Mutating a nanobody against a Mucilaginibacter monooxygenase

The target, an antibiotic biosynthesis monooxygenase from Mucilaginibacter (possibly a single domain of it): MSISVVASLECRRDAGNVLSAELRKLVIASQKEDGCINCQVYQSQDQPSHFFIEEEWADDAMLKKHRQTRHYKYFTHILPALLNHPADVKVHKRLN

The starting nanobody: QVQLVESGGGLVQPGGSLRLSCAASRSISSFSIVGWYRQAPGKERESVASHLRGVPPKYADSVKGRFTISRDNAKNTVYLQMNSLKPEDTAVYYCTTINLRRGEGSWGQGTQVTVSS

In silico complex, binder last:
């Protein structure tokens, strides 16, 4: 059963170009992983400081492996400088 | 590649001040994030202060207004000025730098800060 993850990110003033570039790097690396069904990033049109990551992983084991990768750890390491608050990460079970 | 060495930790009474220094073995790129993390016994390591040039410094809510991150590029050194220290600030403090062009981060060995009467 696949696992869906939605992460909400509130970017600090003047960090948007860096966060956007780093999000694109994260997506490219994540899409190459075994078990990655989908990985997309978005910027809110109404609130441009708000970004979202949508992911789908084949199972919980694949999500756990993703979180051990160098690119994931690097990404989480840069976030305190770029975000107003810690990322809000929600894990979901897909219903359809 | 970059070696980081922290200093300036120690024992201080509540209300006191300390200045932590982090010496880098080579120049810190303008494309680098600098930061300070801390880890108290039995706690997870947490970000205390972070700075990317061109973006205002970010502080944990628990230290905002009391701690100040800065850097001196000529000396390849990052600082954390800690004022109005509280027992809750007791932790090992780690310096970090993250080179955004290379996608690489480095950590120091840590320096102990103890706030106790």

The site comprised two stretches of the target, Arg12 to Lys25 and Tyr74 to Asn84, both largely helical. The nanobody's CDR2 lay against Arg12 and its neighbors and against Pro80 and Ala81, while CDR3 met Lys25, Tyr74, His77 and Ile78. Ile33 of CDR1 and framework residues Tyr37, Ser47 and Trp107 completed the interface. Numbering runs sequentially along each chain, not by an antibody scheme.

All structures and effects were computed rather than measured, by comparing predicted interfaces. Each mutant was built on the running best, initially the starting nanobody, and judged against it.

Mutant 1. V55Y, in CDR2, was predicted to destabilize the complex greatly. Valine had rested against the target's Arg12, Asp14 and Ala15, but with tyrosine no reliable binding arrangement emerged. The large, rigid ring may not have fitted against this turn in the target. The mutant was discarded.

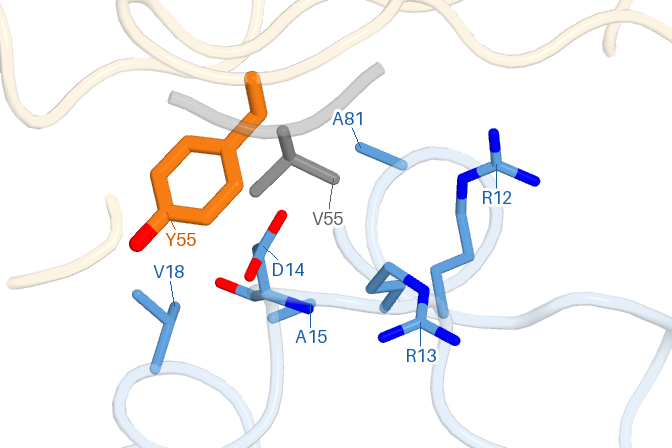
V55Y laid onto the earlier design's pose, with the old side chain gray, the new one orange, and target residues including Arg12, Asp14 and Ala15 blue. Throughout, dashed lines are the polar contacts of just the one model drawn; the text follows the consensus of the predictions, so the two can differ.

Mutant 2. Together, S50T in CDR2 and L100S in CDR3 were predicted to destabilize the complex severely. Ser50 had sat against the target's Pro80 and Ala81, whereas threonine only grazed Ala81. Ser100 touched target Tyr74 but lacked leucine's backbone hydrogen bond to Lys25. Nanobody Lys58 gained a bond to the Pro80 backbone but left Asn84, and Val55 left Arg12. Either mutation could have been responsible, and neither was kept.

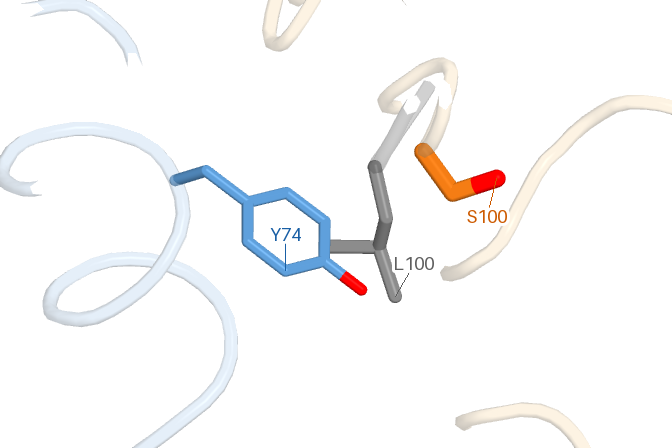
L100S beside target Tyr74, with the old binder laid onto the new pose.

Mutant 3. L100R alone was predicted to cause a large destabilization. Leucine's backbone had bonded to the target's Lys25, while the arginine mutant could not be placed with confidence. A positive charge near that lysine may have been unwelcome, despite the target's nearby Glu22. Leucine stayed.

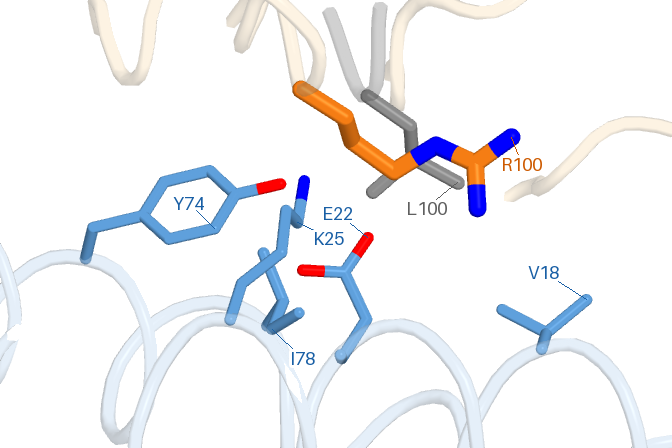
L100R with target Val18, Glu22, Lys25, Tyr74 and Ile78.

Mutant 4. Combining I33W in CDR1 with K58N in CDR2 was predicted to destabilize the complex sharply, leaving its geometry uncertain. Ile33 had contacted the target's Ile78 and Ala81, and Lys58 had stretched along Arg12, Pro80 and Asn84. Tryptophan may have been too bulky, or asparagine too short. The pair was dropped.

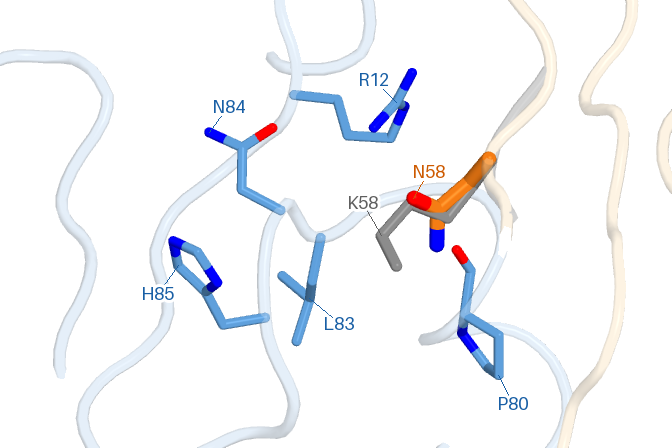
K58N laid onto the earlier design's pose, near target Arg12, Pro80 and Asn84.

Mutant 5. P56S, in CDR2, was predicted to stabilize the complex. Proline had bonded to the target's Arg12 through its backbone alone. Serine kept that hydrogen bond and added a side-chain bond, its hydroxyl offering a polar partner that proline lacks. This probably outweighed the loss of nanobody Val55's contact with Arg12. The mutant became the running best.

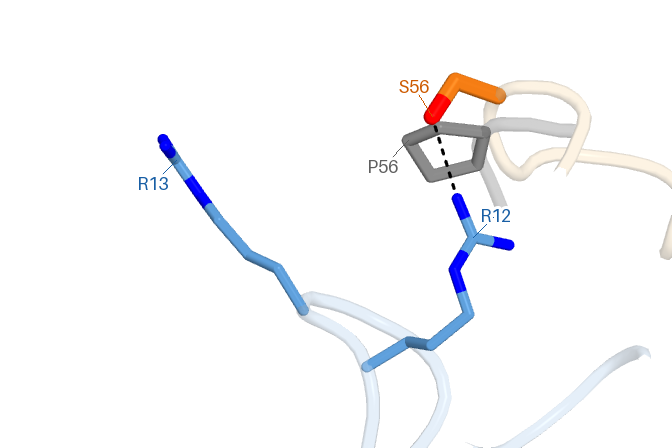
P56S with target Arg12 and Arg13.

Mutant 6. For I98H, in CDR3, the prediction was a much less stable complex. Isoleucine had nestled among the target's Tyr74, His77 and Ile78, but histidine gave no dependable model of binding. A flat, polar ring was probably a poor substitute for a branched hydrocarbon there, and Ile98 was retained.

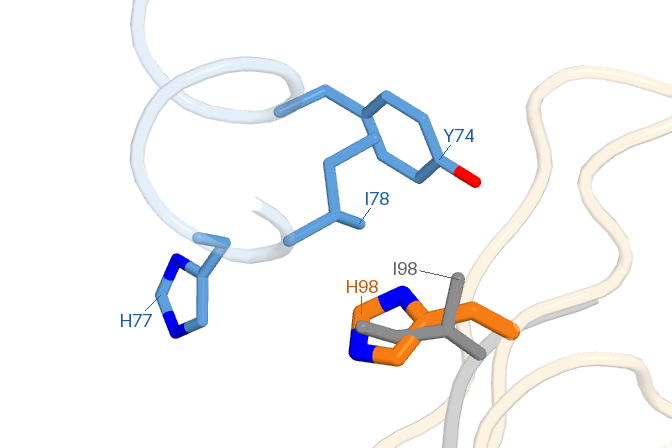
I98H with target Tyr74, His77 and Ile78.

Mutant 7. The CDR2 pair S56Y and P57L was predicted to destabilize the complex heavily. Both original residues had hydrogen-bonded to the target's Arg12, and the mutant found no convincing position on the target. Tyrosine may have crowded the arginine, or removing proline may have loosened the loop. Neither mutation went forward.

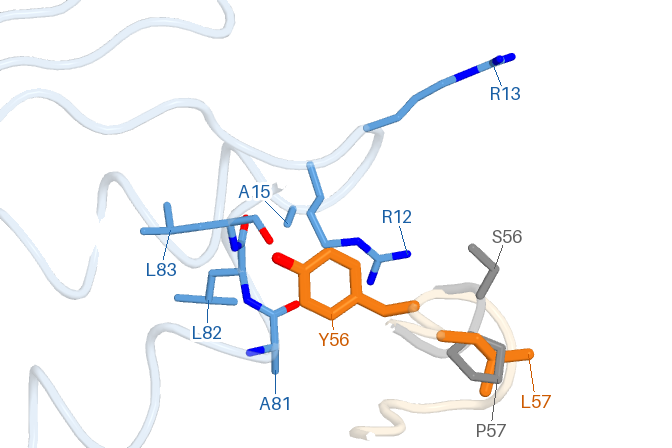
S56Y and P57L laid onto the earlier design's pose, near target Arg12, Ala81 and Leu82.

Mutant 8. L100F was predicted to destabilize the complex. In the running best, Leu100 only brushed the target, whereas phenylalanine lay against its Val18 and Ile78 and made a backbone bond to Lys25. In CDR2, however, Val55 lost target Asp14 and Pro57 lost its bond to Arg12. Accommodating the ring may have cost contact elsewhere, and the mutant was set aside.

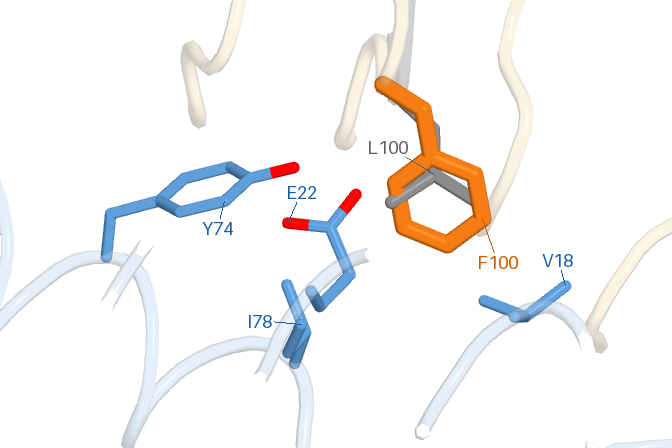
L100F with target Val18, Glu22, Tyr74 and Ile78.

Mutant 9. A large destabilization was predicted for I98Y. Tyrosine kept isoleucine's contacts with the target's Tyr74 and Ile78 but not His77, which also lost its hydrogen bond from nanobody Thr96. The longer ring apparently disturbed the fit around that histidine. The running best stood.

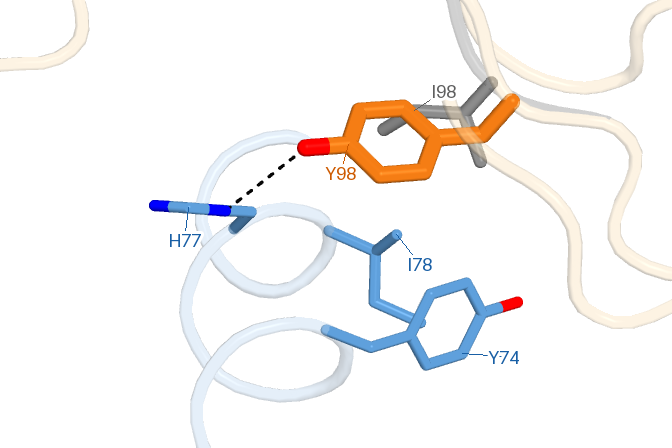
I98Y with target Tyr74, His77 and Ile78.

Mutant 10. I98P was predicted to destabilize the complex drastically. Isoleucine's hold on the target's Tyr74, His77 and Ile78 gave way to an uncertain arrangement. Proline reaches less far and constrains the backbone, so it may have reshaped CDR3. It was not adopted.

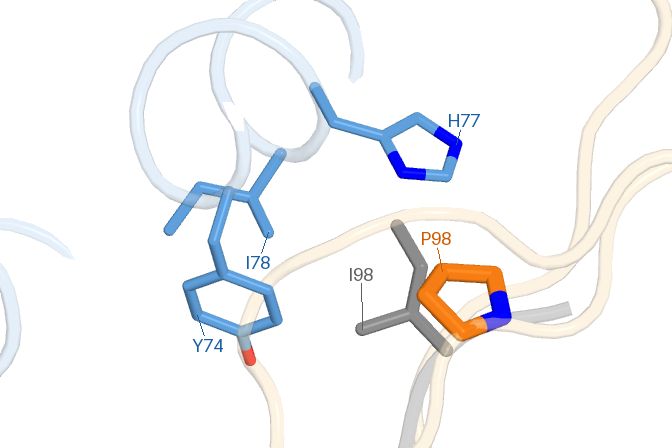
I98P laid onto the earlier design's pose, with target Tyr74, His77 and Ile78.

Mutant 11. V55L in CDR2, paired with G103S in CDR3, was predicted to stabilize the complex. Leucine reached the target's Arg12 as well as Asp14, plausibly gaining length without the rigid bulk of tyrosine. Serine settled against target Tyr74, which glycine had scarcely met. Nanobody Lys58 gained a hydrogen bond to the Asn84 backbone and Leu100 regained its bond to Lys25, although Pro57 lost its bond to Arg12. The credit could not be divided, and both mutations entered the running best.

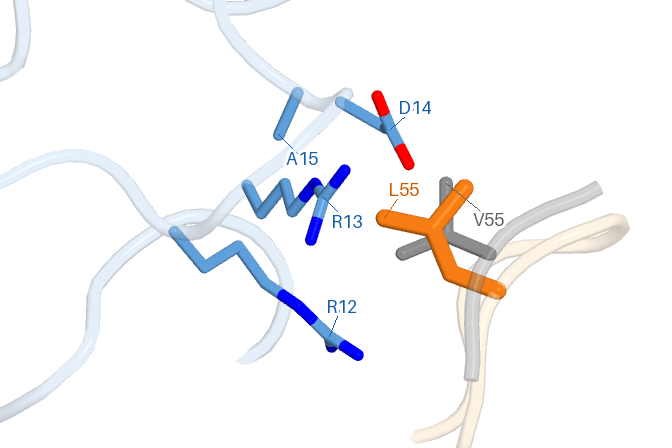
V55L with target Arg12, Arg13, Asp14 and Ala15.

Mutant 12. With I28L in CDR1 and T96L in CDR3, the complex was predicted to be more stable. Position 28 had no consistent target contact before or after. Leu96 gave up threonine's hydrogen bond to the target's His77 and hardly touched it, while nanobody Ser50 gained contact with Pro80. These contacts did not readily explain the improvement. Both mutations were carried forward.

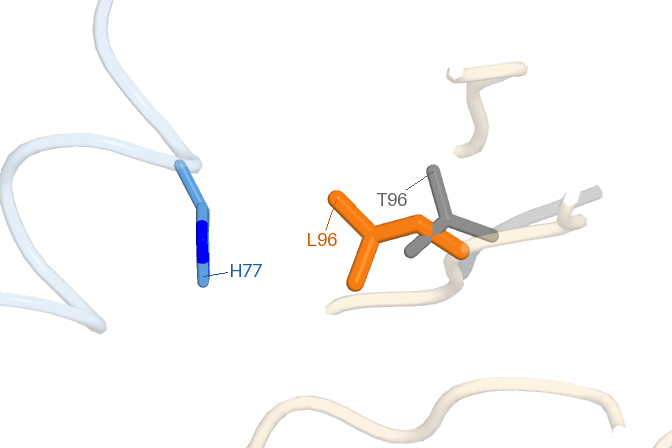
T96L with target His77.

Mutant 13. S56T and L100V, in CDR2 and CDR3, were together predicted to destabilize the complex greatly. Threonine preserved serine's hydrogen bonding to the target's Arg12. Valine kept the backbone bond to Lys25 but lost the contacts that leucine by then made with target Glu22 and Ile78. Its shorter reach was the likelier cause, though neither mutation was tested alone. Both were rejected.

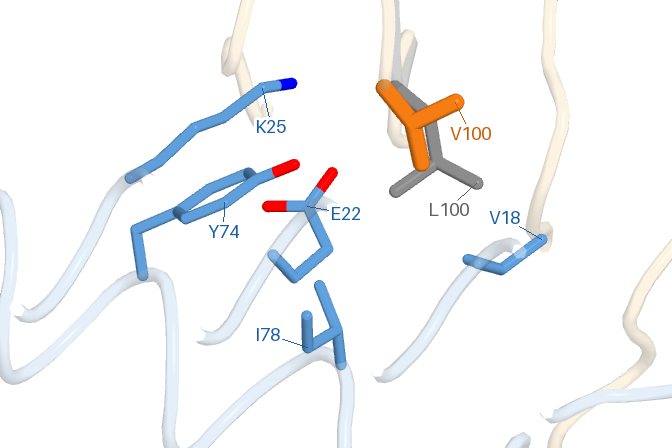
L100V with target Val18, Glu22, Lys25, Tyr74 and Ile78.

Mutant 14. The CDR3 mutations I98F and N99D were predicted to destabilize the complex. Phenylalanine met the target's Tyr74, His77 and Ile78 as isoleucine had, and position 99 remained at the fringe of Tyr74. Nanobody Leu96 gained contact with His77, but Leu100 left target Glu22 and Ser103 left Tyr74, suggesting that the loop had shifted. The running best was unchanged.

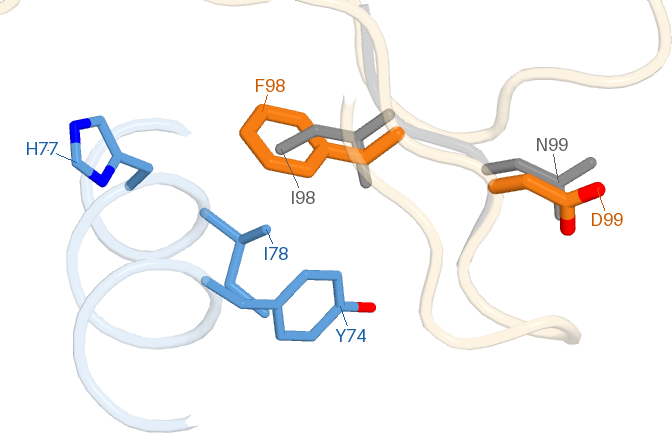
I98F and N99D with target Tyr74, His77 and Ile78.

Mutant 15. Pairing L52I in CDR2 with G105A in CDR3 led to a large predicted destabilization. Each firmed up a faint contact, Ile52 with the target's Ala81 and Ala105 with Tyr74, and nanobody Lys58 bonded to the Pro80 backbone. Yet Ile33 lost target Ile78, and Ser50 lost both its packing and its hydrogen bond with Pro80. The added contacts may have displaced more valuable ones, and the pair was discarded.

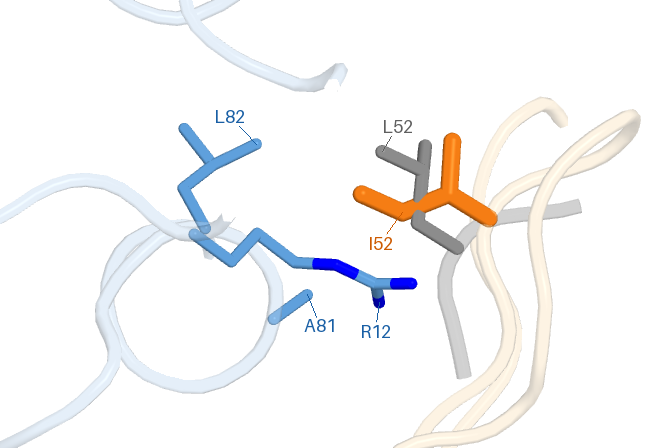
L52I with target Arg12, Ala81 and Leu82.

Mutant 16. S56P with I98F was predicted to destabilize the complex. Restoring proline removed the side-chain bond to the target's Arg12. Phe98 kept isoleucine's partners, but Leu100 again left target Glu22 and Ser103 left Tyr74. Seeing those losses in both I98F mutants implicated the ring, although giving up serine probably contributed to the outcome. Neither mutation was kept.

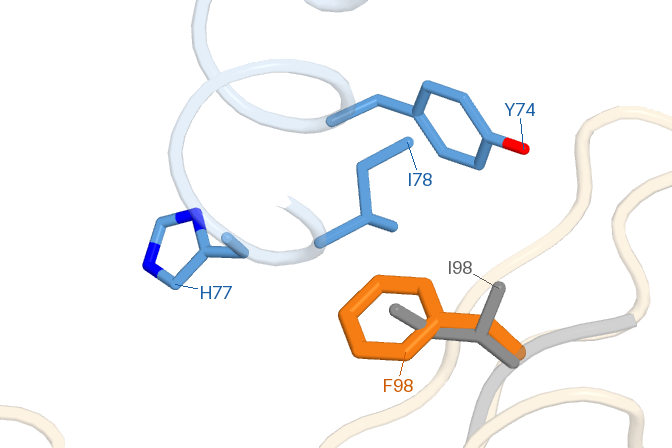
I98F with target Tyr74, His77 and Ile78.

The best design overall was mutant 12, carrying I28L, V55L, P56S, T96L and G103S. Its interface was modelled with confidence, and its complex was predicted to be far more stable than the starting one.

Its sequence: QVQLVESGGGLVQPGGSLRLSCAASRSLSSFSIVGWYRQAPGKERESVASHLRGLSPKYADSVKGRFTISRDNAKNTVYLQMNSLKPEDTAVYYCLTINLRRSEGSWGQGTQVTVSS

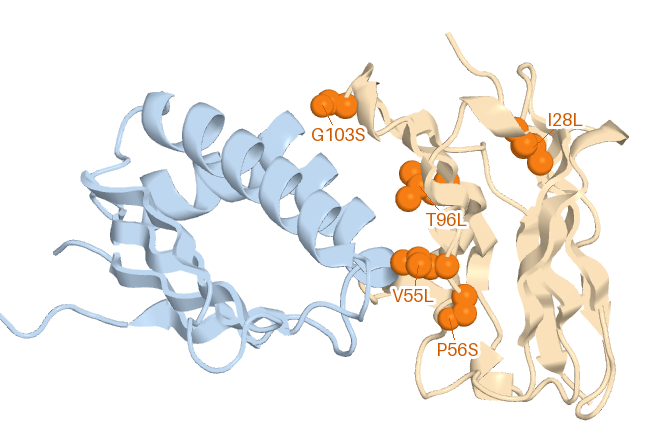
The whole final complex, with the target pale blue, the nanobody pale orange, and side chains that differ from the start as orange spheres.

The predictions favored a nanobody that held both stretches of the target with modestly sized side chains. At the target's Arg12, they favored a small hydrogen-bonding serine at nanobody position 56, flanked by Leu55 and the long Lys58. Against the target's Tyr74, His77 and Ile78, they favored a branched, nonpolar isoleucine at 98, supported by Ile33, Tyr37 and Trp107. Leucine at 100 reached target Glu22 and Ile78, while small serines met the target's Lys25 and Tyr74 from position 103, and Pro80 and Ala81 from position 50.

The changes to avoid, by these predictions, were tyrosine at 55, rings of any kind tried at 98, and arginine or phenylalanine at 100. Shortening residue 100 also fared badly, though only in double mutants. A new local contact was no benefit in itself when established contacts elsewhere were lost.